Substitutions in a nanobody against an SgcJ/EcaC family oxidoreductase

The starting design is a 115-residue nanobody that sits across a helix and neighboring strands of its target, an SgcJ/EcaC family oxidoreductase from Alteromonadales. All structures and binding outcomes here are computed, and none is measured in an experiment.

Target sequence: MSQQEVQAKLERWASAFADLTTANICALYDDNASLWGTVSSRKRDSPELIKDYFSQIFTFEDRQVQINSSDIRIFGNVAICNGLYTLHWNKDGKTLTTSARFSIVYRKQNRGWLIVEHHSSAVPTEL

Starting design: QVQLQESGGGLVQAGGSLRLSCAASGSISGIDQVTWYRQAPGKQREWVATMYAGGSTFYASSVEGRFTLSRDNAKNTVYLQMNSLKPEDTAVYYCNLFQGQRLYWGQGTQVTVSS

The two are predicted to dock like this:
Amino acid sequence: MSQQEVQAKLERWASAFADLTTANICALYDDNASLWGTVSSRKRDSPELIKDYFSQIFTFEDRQVQINSSDIRIFGNVAICNGLYTLHWNKDGKTLTTSARFSIVYRKQNRGWLIVEHHSSAVPTEL
Amino acid sequence: QVQLQESGGGLVQAGGSLRLSCAASGSISGIDQVTWYRQAPGKQREWVATMYAGGSTFYASSVEGRFTLSRDNAKNTVYLQMNSLKPEDTAVYYCNLFQGQRLYWGQGTQVTVSS
């Protein structure tokens, strides 16, 4: 039950990444959430900063997320979701693909699970 | 290699229905994550719907309640049932498939909704 609910929230986040506007993806974050996005060096720890991050991302076309793996651990009203996803997008006719590792912390409140922490980092390239 | 074939497009009057198919063939182990997009002339390509490996489906607000995804795993095919069609739904519809960290696109199928 709780694992299925959190998995559905992860998938909702992934589908919202493809949406035309940022409204649905931003609504998945708690007002006190923080985000370390894959393509930004800046911590986004307010609703305005999180919206700014996605506003920049949404200038890319054909955005899509493939969820490659997810592992969900439930600690009462907190859930930790770790995994791998692949971000696909297009800028100026060039297709960009970024494989990333993610950790997302959800907190369940009266209205369901919201993201309170999201860290996404690119998978390192060969050293 | 994976090949995607869309079918089921055509001309339909407003209020009508169409069912689009996205059939996958080639070196494929099954239908996992499939997304439909559409693009009208002169407009940005718009996300329509996504089906995830576990069977969960999500829809753009413009089509929610009217469009339904389903799949037939034996045929490696995903269907988009489109009901209560409106002229605003006129577009080329594309499916794509994530497999092995690659996106595969179909060639698209035209849907035209006349008033």

Numbering runs sequentially along each chain. On the helical side, binder Y52 and F58 in CDR2 rest on the target around E11 and S15, and binder S56 hydrogen bonds to target E11. On the strand side, binder Q33, Y37, N96, F98 and L103 meet target R63 through Q66 and H88. Binder framework residues Q44, R45 and W47 reach the adjoining loops.

Each mutant is made from the best design so far, called the current lead, and compared with it. All substitutions are in the binder.

1. Does G54->S/S56->N hurt or help binding? Result: It is predicted to hurt. In CDR2 of the current lead, G54 has no steady contact, while S56 hydrogen bonds to target E11. The mutant cannot be placed reliably on the target, so its contacts are unknown, although disturbing that bond is a plausible cause. The starting design stays the lead.

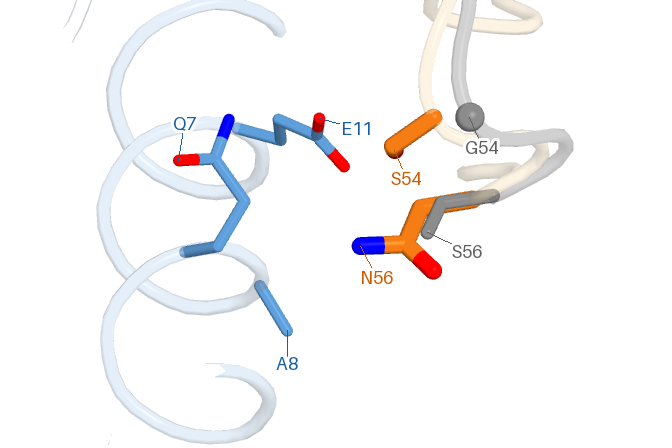
G54->S/S56->N is overlaid on the earlier pose near target Q7, A8 and E11, with old side chains gray, new ones orange and target residues blue. These views use one predicted model apiece and draw its polar contacts as dashes; a bond that most other predictions lack is treated as absent in the text.

2. Does S56->F/N96->S make the binder stickier? Result: No, it is modelled as less sticky. Phenylalanine lacks the hydroxyl that S56 offers target E11, and serine shortens the CDR3 side chain that bonds to target Q64. No dependable pose emerges to show which change matters, and neither is kept.

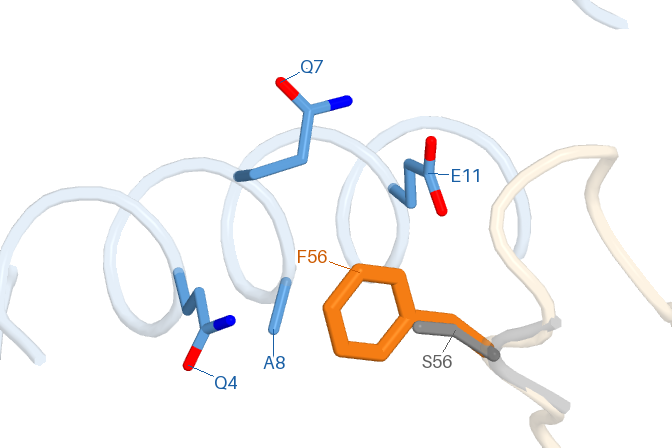
S56->F is shown with target Q4, Q7, A8 and E11.

3. How does Q33->W/R102->W change binding? Result: It erodes predicted binding. Q33 in CDR1 hydrogen bonds to the backbone of target V65, whereas R102 in CDR3 only grazes target Q66. The mutant's placement is uncertain, but a bulky tryptophan may be unable to reproduce the glutamine's bond. The lead is unchanged.

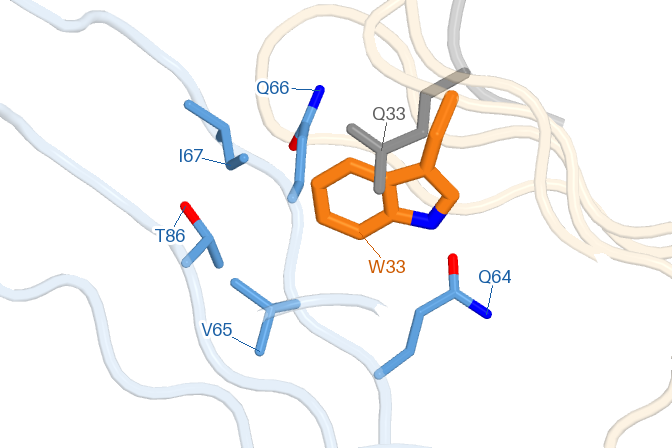
Q33->W is overlaid on the earlier pose beside target Q64 through I67 and T86.

4. Could N96->L/F98->N weaken the interaction? Result: Unlikely; it is expected to stay similar. In CDR3, leucine gives up the N96 hydrogen bond and scarcely reaches target Q64. F98 lies against target Q64, V65, Q66 and H88, while its replacement bonds to Q64 and rests on Q66. New bonds from the binder's G100 backbone to target Q66 and from binder Q101 to target S99 may help offset the losses. The pair is not carried forward.

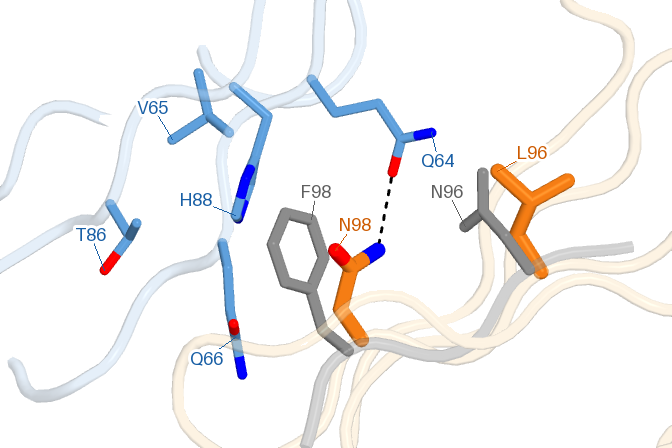
N96->L/F98->N is shown with target Q64, V65, Q66, T86 and H88.

5. What is S56->D/F98->V likely to do to binding? Result: It is predicted to diminish it greatly. Aspartate puts a negative charge where S56 bonds to the acidic target E11, and valine offers less surface than F98 to the target strands. Charge repulsion is a reasonable inference, though there is no trustworthy pose to check it against. Both substitutions are dropped.

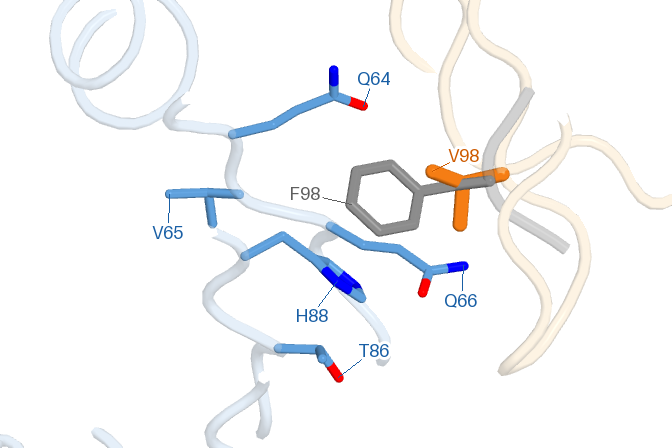
F98->V is overlaid on the earlier pose near target Q64, Q66 and H88.

6. Does F58->L/F98->L improve complementarity at the interface? Result: No, computed binding worsens. The pair removes one aromatic ring from target E11, R12 and S15 and another from the strands around target Q64. Leucine is still hydrophobic but may cover these surfaces less well. The new contacts cannot be assigned with confidence, and the lead stands.

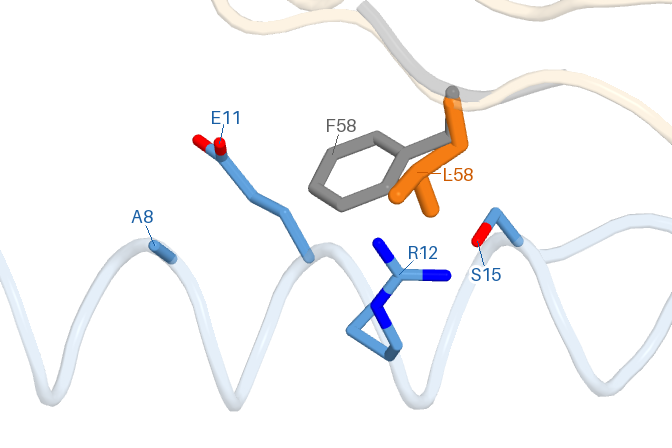
F58->L is overlaid on the earlier pose beside target A8, E11, R12 and S15.

7. Does S56->R/N96->F hurt or help binding? Result: It hurts, according to the prediction. Small polar residues that bond to target E11 and Q64 give way to much larger ones. Arginine could in principle pair with E11, but the mutant finds no reliable placement. Crowding at either site is possible, and the pair is set aside.

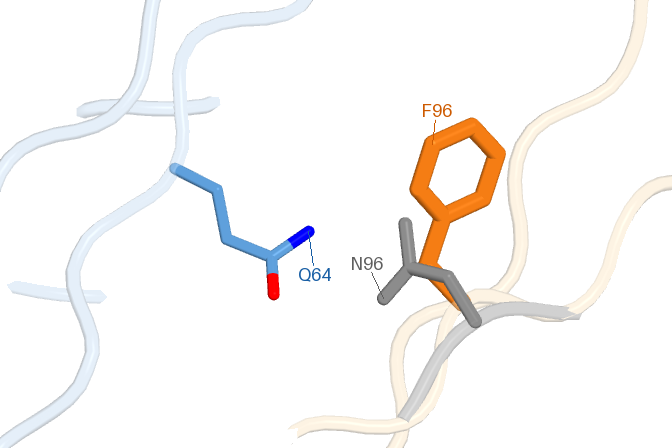
N96->F is overlaid on the earlier pose next to target Q64.

8. Does F58->N/N96->L make the binder stickier? Result: No, it is expected to be less sticky. The ring on the target helix and the amide that bonds to target Q64 both go, leaving an uncertain pose. Because mutant 4 tolerates N96->L, suspicion falls on F58->N, although N98 may compensate in that earlier pair. The starting design remains the lead.

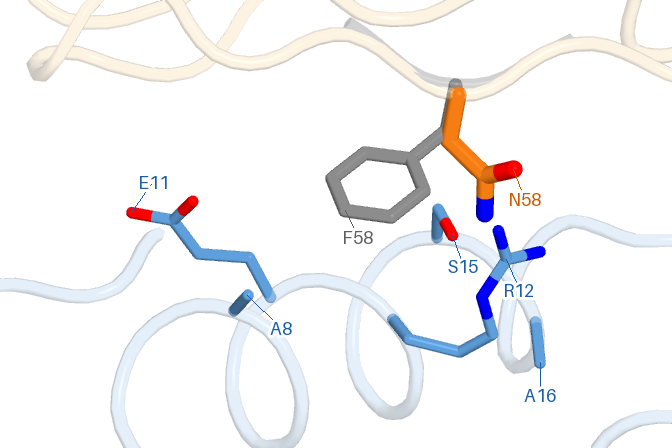
F58->N is overlaid on the earlier pose near target A8, E11, R12 and S15.

9. How does S29->A/D32->N change binding? Result: It boosts predicted binding greatly. Neither CDR1 position touches the target steadily, before or after. Elsewhere, binder T35 settles against target Q64, binder Y52 gains a bond to target S15, and the binder's G100 backbone bonds to target Q66, while binder F98 leaves target V65. Direct contacts at the substituted sites do not explain the gain, which might reflect a changed loop shape or the loss of a negative charge. This mutant becomes the current lead.

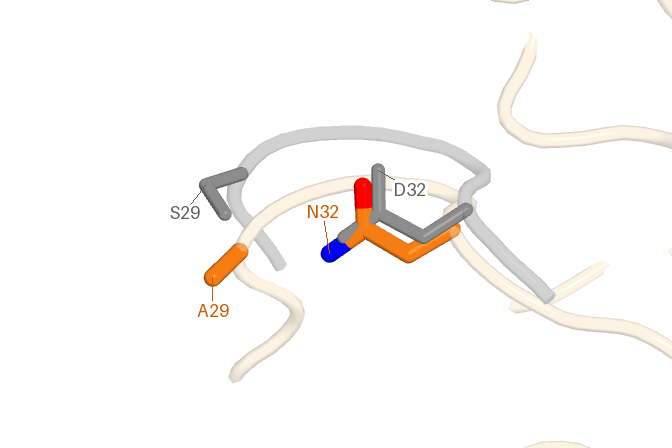
S29->A/D32->N is shown with no target residue close enough to draw.

10. Could S56->Y/F98->S weaken the interaction? Result: Yes, it is predicted to weaken it sharply. Tyrosine loses the S56 bond and merely brushes target Q4 and E11. Serine keeps the F98 contact with target Q66 but not those with Q64 and H88. Binder Y52 also loses a bond to target S15, and new contacts with target Q66 and N68 apparently fail to compensate. Neither substitution is kept.

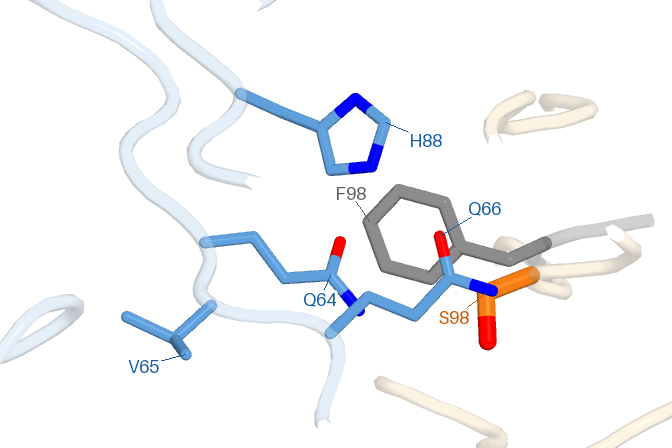
F98->S is shown with target Q64, V65, Q66 and H88.

11. What is N96->T/F98->I likely to do to binding? Result: Likely little, as computed binding is about the same. Threonine preserves the hydrogen bond to target Q64, while isoleucine retains only target Q66 among the ring's partners. Some contacts from binder Q33 and Y52 to target I67 and S15 also disappear. The F98 ring thus seems replaceable in this pairing, but the lead does not change.

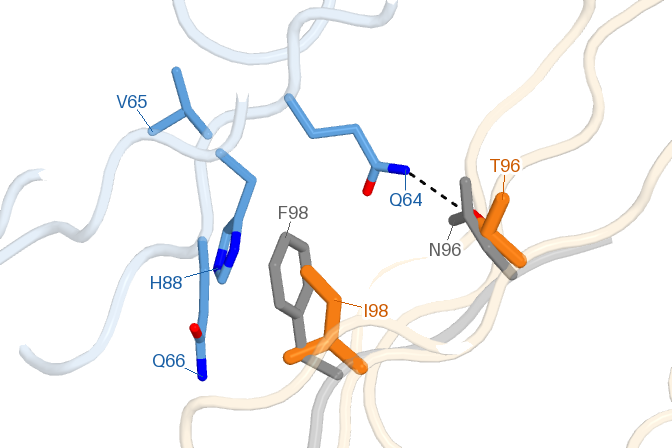
N96->T/F98->I is shown with target Q64, V65, Q66 and H88.

12. Does G54->S/L103->K improve complementarity at the interface? Result: Yes, modelled binding improves. Serine adds a hydrogen bond to target E11 where glycine has no steady contact. In CDR3, L103 only skims target Q64 in the current lead, whereas lysine bonds to it and lies against target H88. These gains appear to outweigh losses that include the bonds from binder Y37 to target Q64 and binder Q101 to target S99. Neither substitution earns sole credit, and both pass into the new lead.

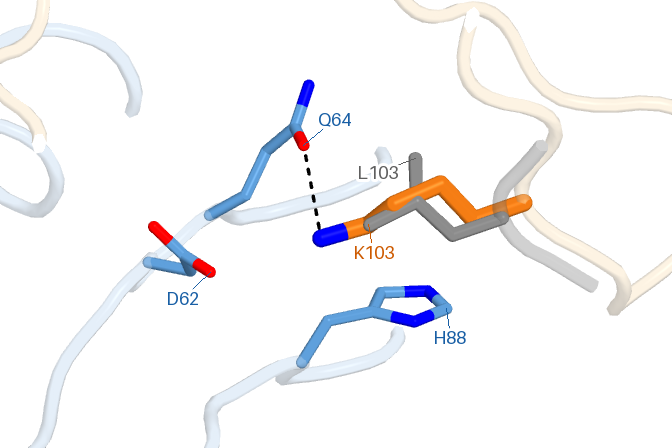
L103->K is shown with target D62, Q64 and H88.

13. Does Y52->V/F58->Y hurt or help binding? Result: It is predicted to hurt badly. Y52 hydrogen bonds to target E11 and S15 and rests against E11, A14 and I67, but valine hardly reaches even E11. Y58 keeps most of the old ring's packing and adds a bond to E11, while binder S54 and S56 lose theirs. The contacts point to the loss of Y52 as the likelier cause. The lead holds.

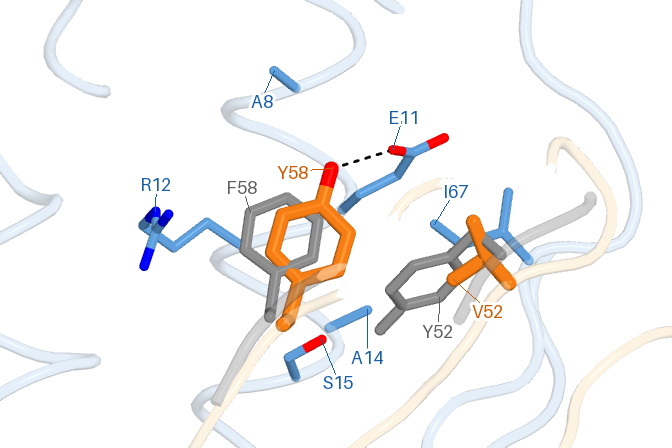
Y52->V/F58->Y is shown with target E11, R12, A14, S15 and I67.

14. Does Q33->N/Q101->G make the binder stickier? Result: No, it is computed to be far less sticky. Q33 bonds to the backbone of target V65 and I67, whereas asparagine, one carbon shorter, makes only glancing contact with that strand. Glycine in CDR3 removes the bond from Q101 to target T86. Lost reach may matter at both sites, and the pair is dropped.

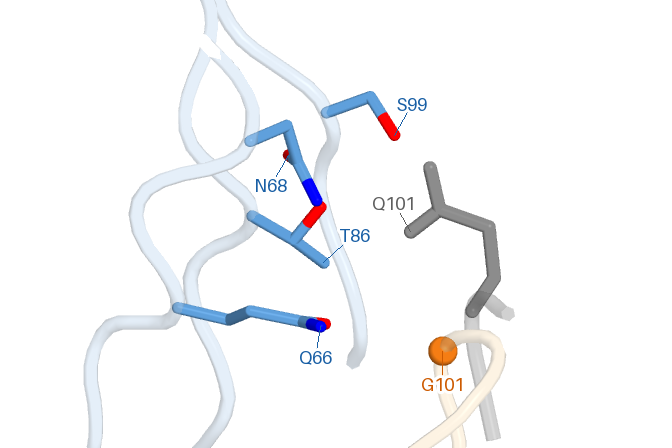
Q101->G is shown with target Q66, N68, T86 and S99.

15. How does F58->L/G100->H change binding? Result: It erodes predicted binding severely. Leucine stays on target E11 and R12 but loses A8 and S15. Histidine in CDR3 gives up the G100 backbone bond to target Q66, and binder Q101 lets go of target T86. Glycine may permit a loop shape that histidine disfavors, though the two substitutions cannot be separated here. Neither is kept.

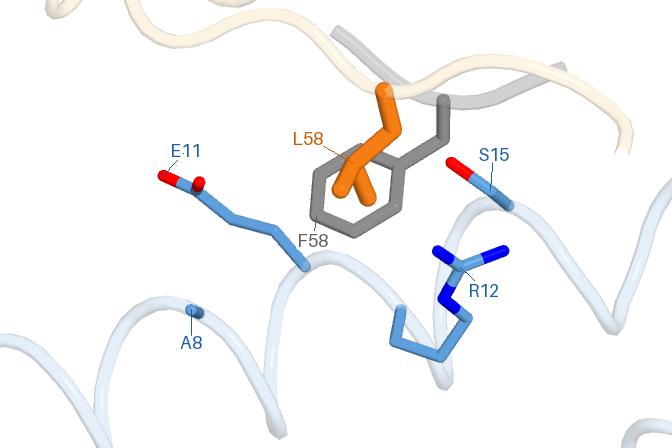
F58->L is shown with target A8, E11, R12 and S15.

The best design overall is mutant 12, which carries S29->A/D32->N/G54->S/L103->K. It is predicted to bind far better than the starting design, and its interface is modelled with confidence.

Final design: QVQLQESGGGLVQAGGSLRLSCAASGSIAGINQVTWYRQAPGKQREWVATMYASGSTFYASSVEGRFTLSRDNAKNTVYLQMNSLKPEDTAVYYCNLFQGQRKYWGQGTQVTVSS

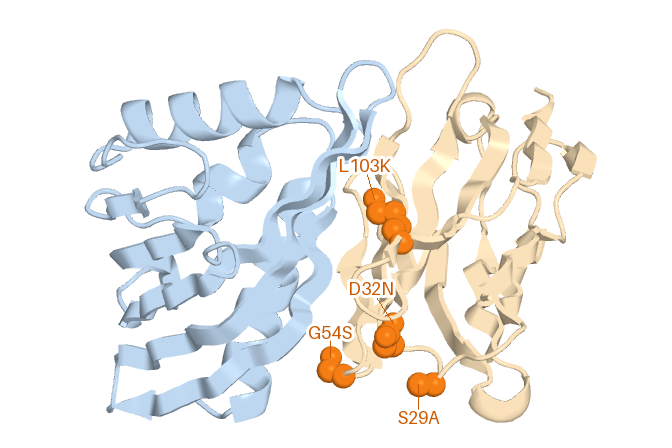
The whole final complex is shown with the target pale blue, the binder pale orange and the side chains that differ from the start as orange spheres.

What this target wants from a binder has to be inferred from paired substitutions. Along the target helix, the predictions favor aromatic side chains at binder Y52 and F58, with small hydroxyl groups at S54 and S56 bonding to target E11. Along the strands, they favor long polar side chains: binder Q33 for the backbone of target V65 and I67, Q101 for target T86, and K103 for target Q64 and H88. Binder G100 adds a backbone bond to target Q66, and positions 96 and 98 tolerate some joint changes. Away from direct contact, binder A29 and N32 are favored together. The binder's framework contacts, including W47 on target S15, A18 and D19 and the R45 salt bridge to target D62, persist but are untested.

The predictions disfavor every pair that puts a larger or charged residue at binder position 56, removes the ring at 52 or 58, or replaces Q33, G100 or Q101.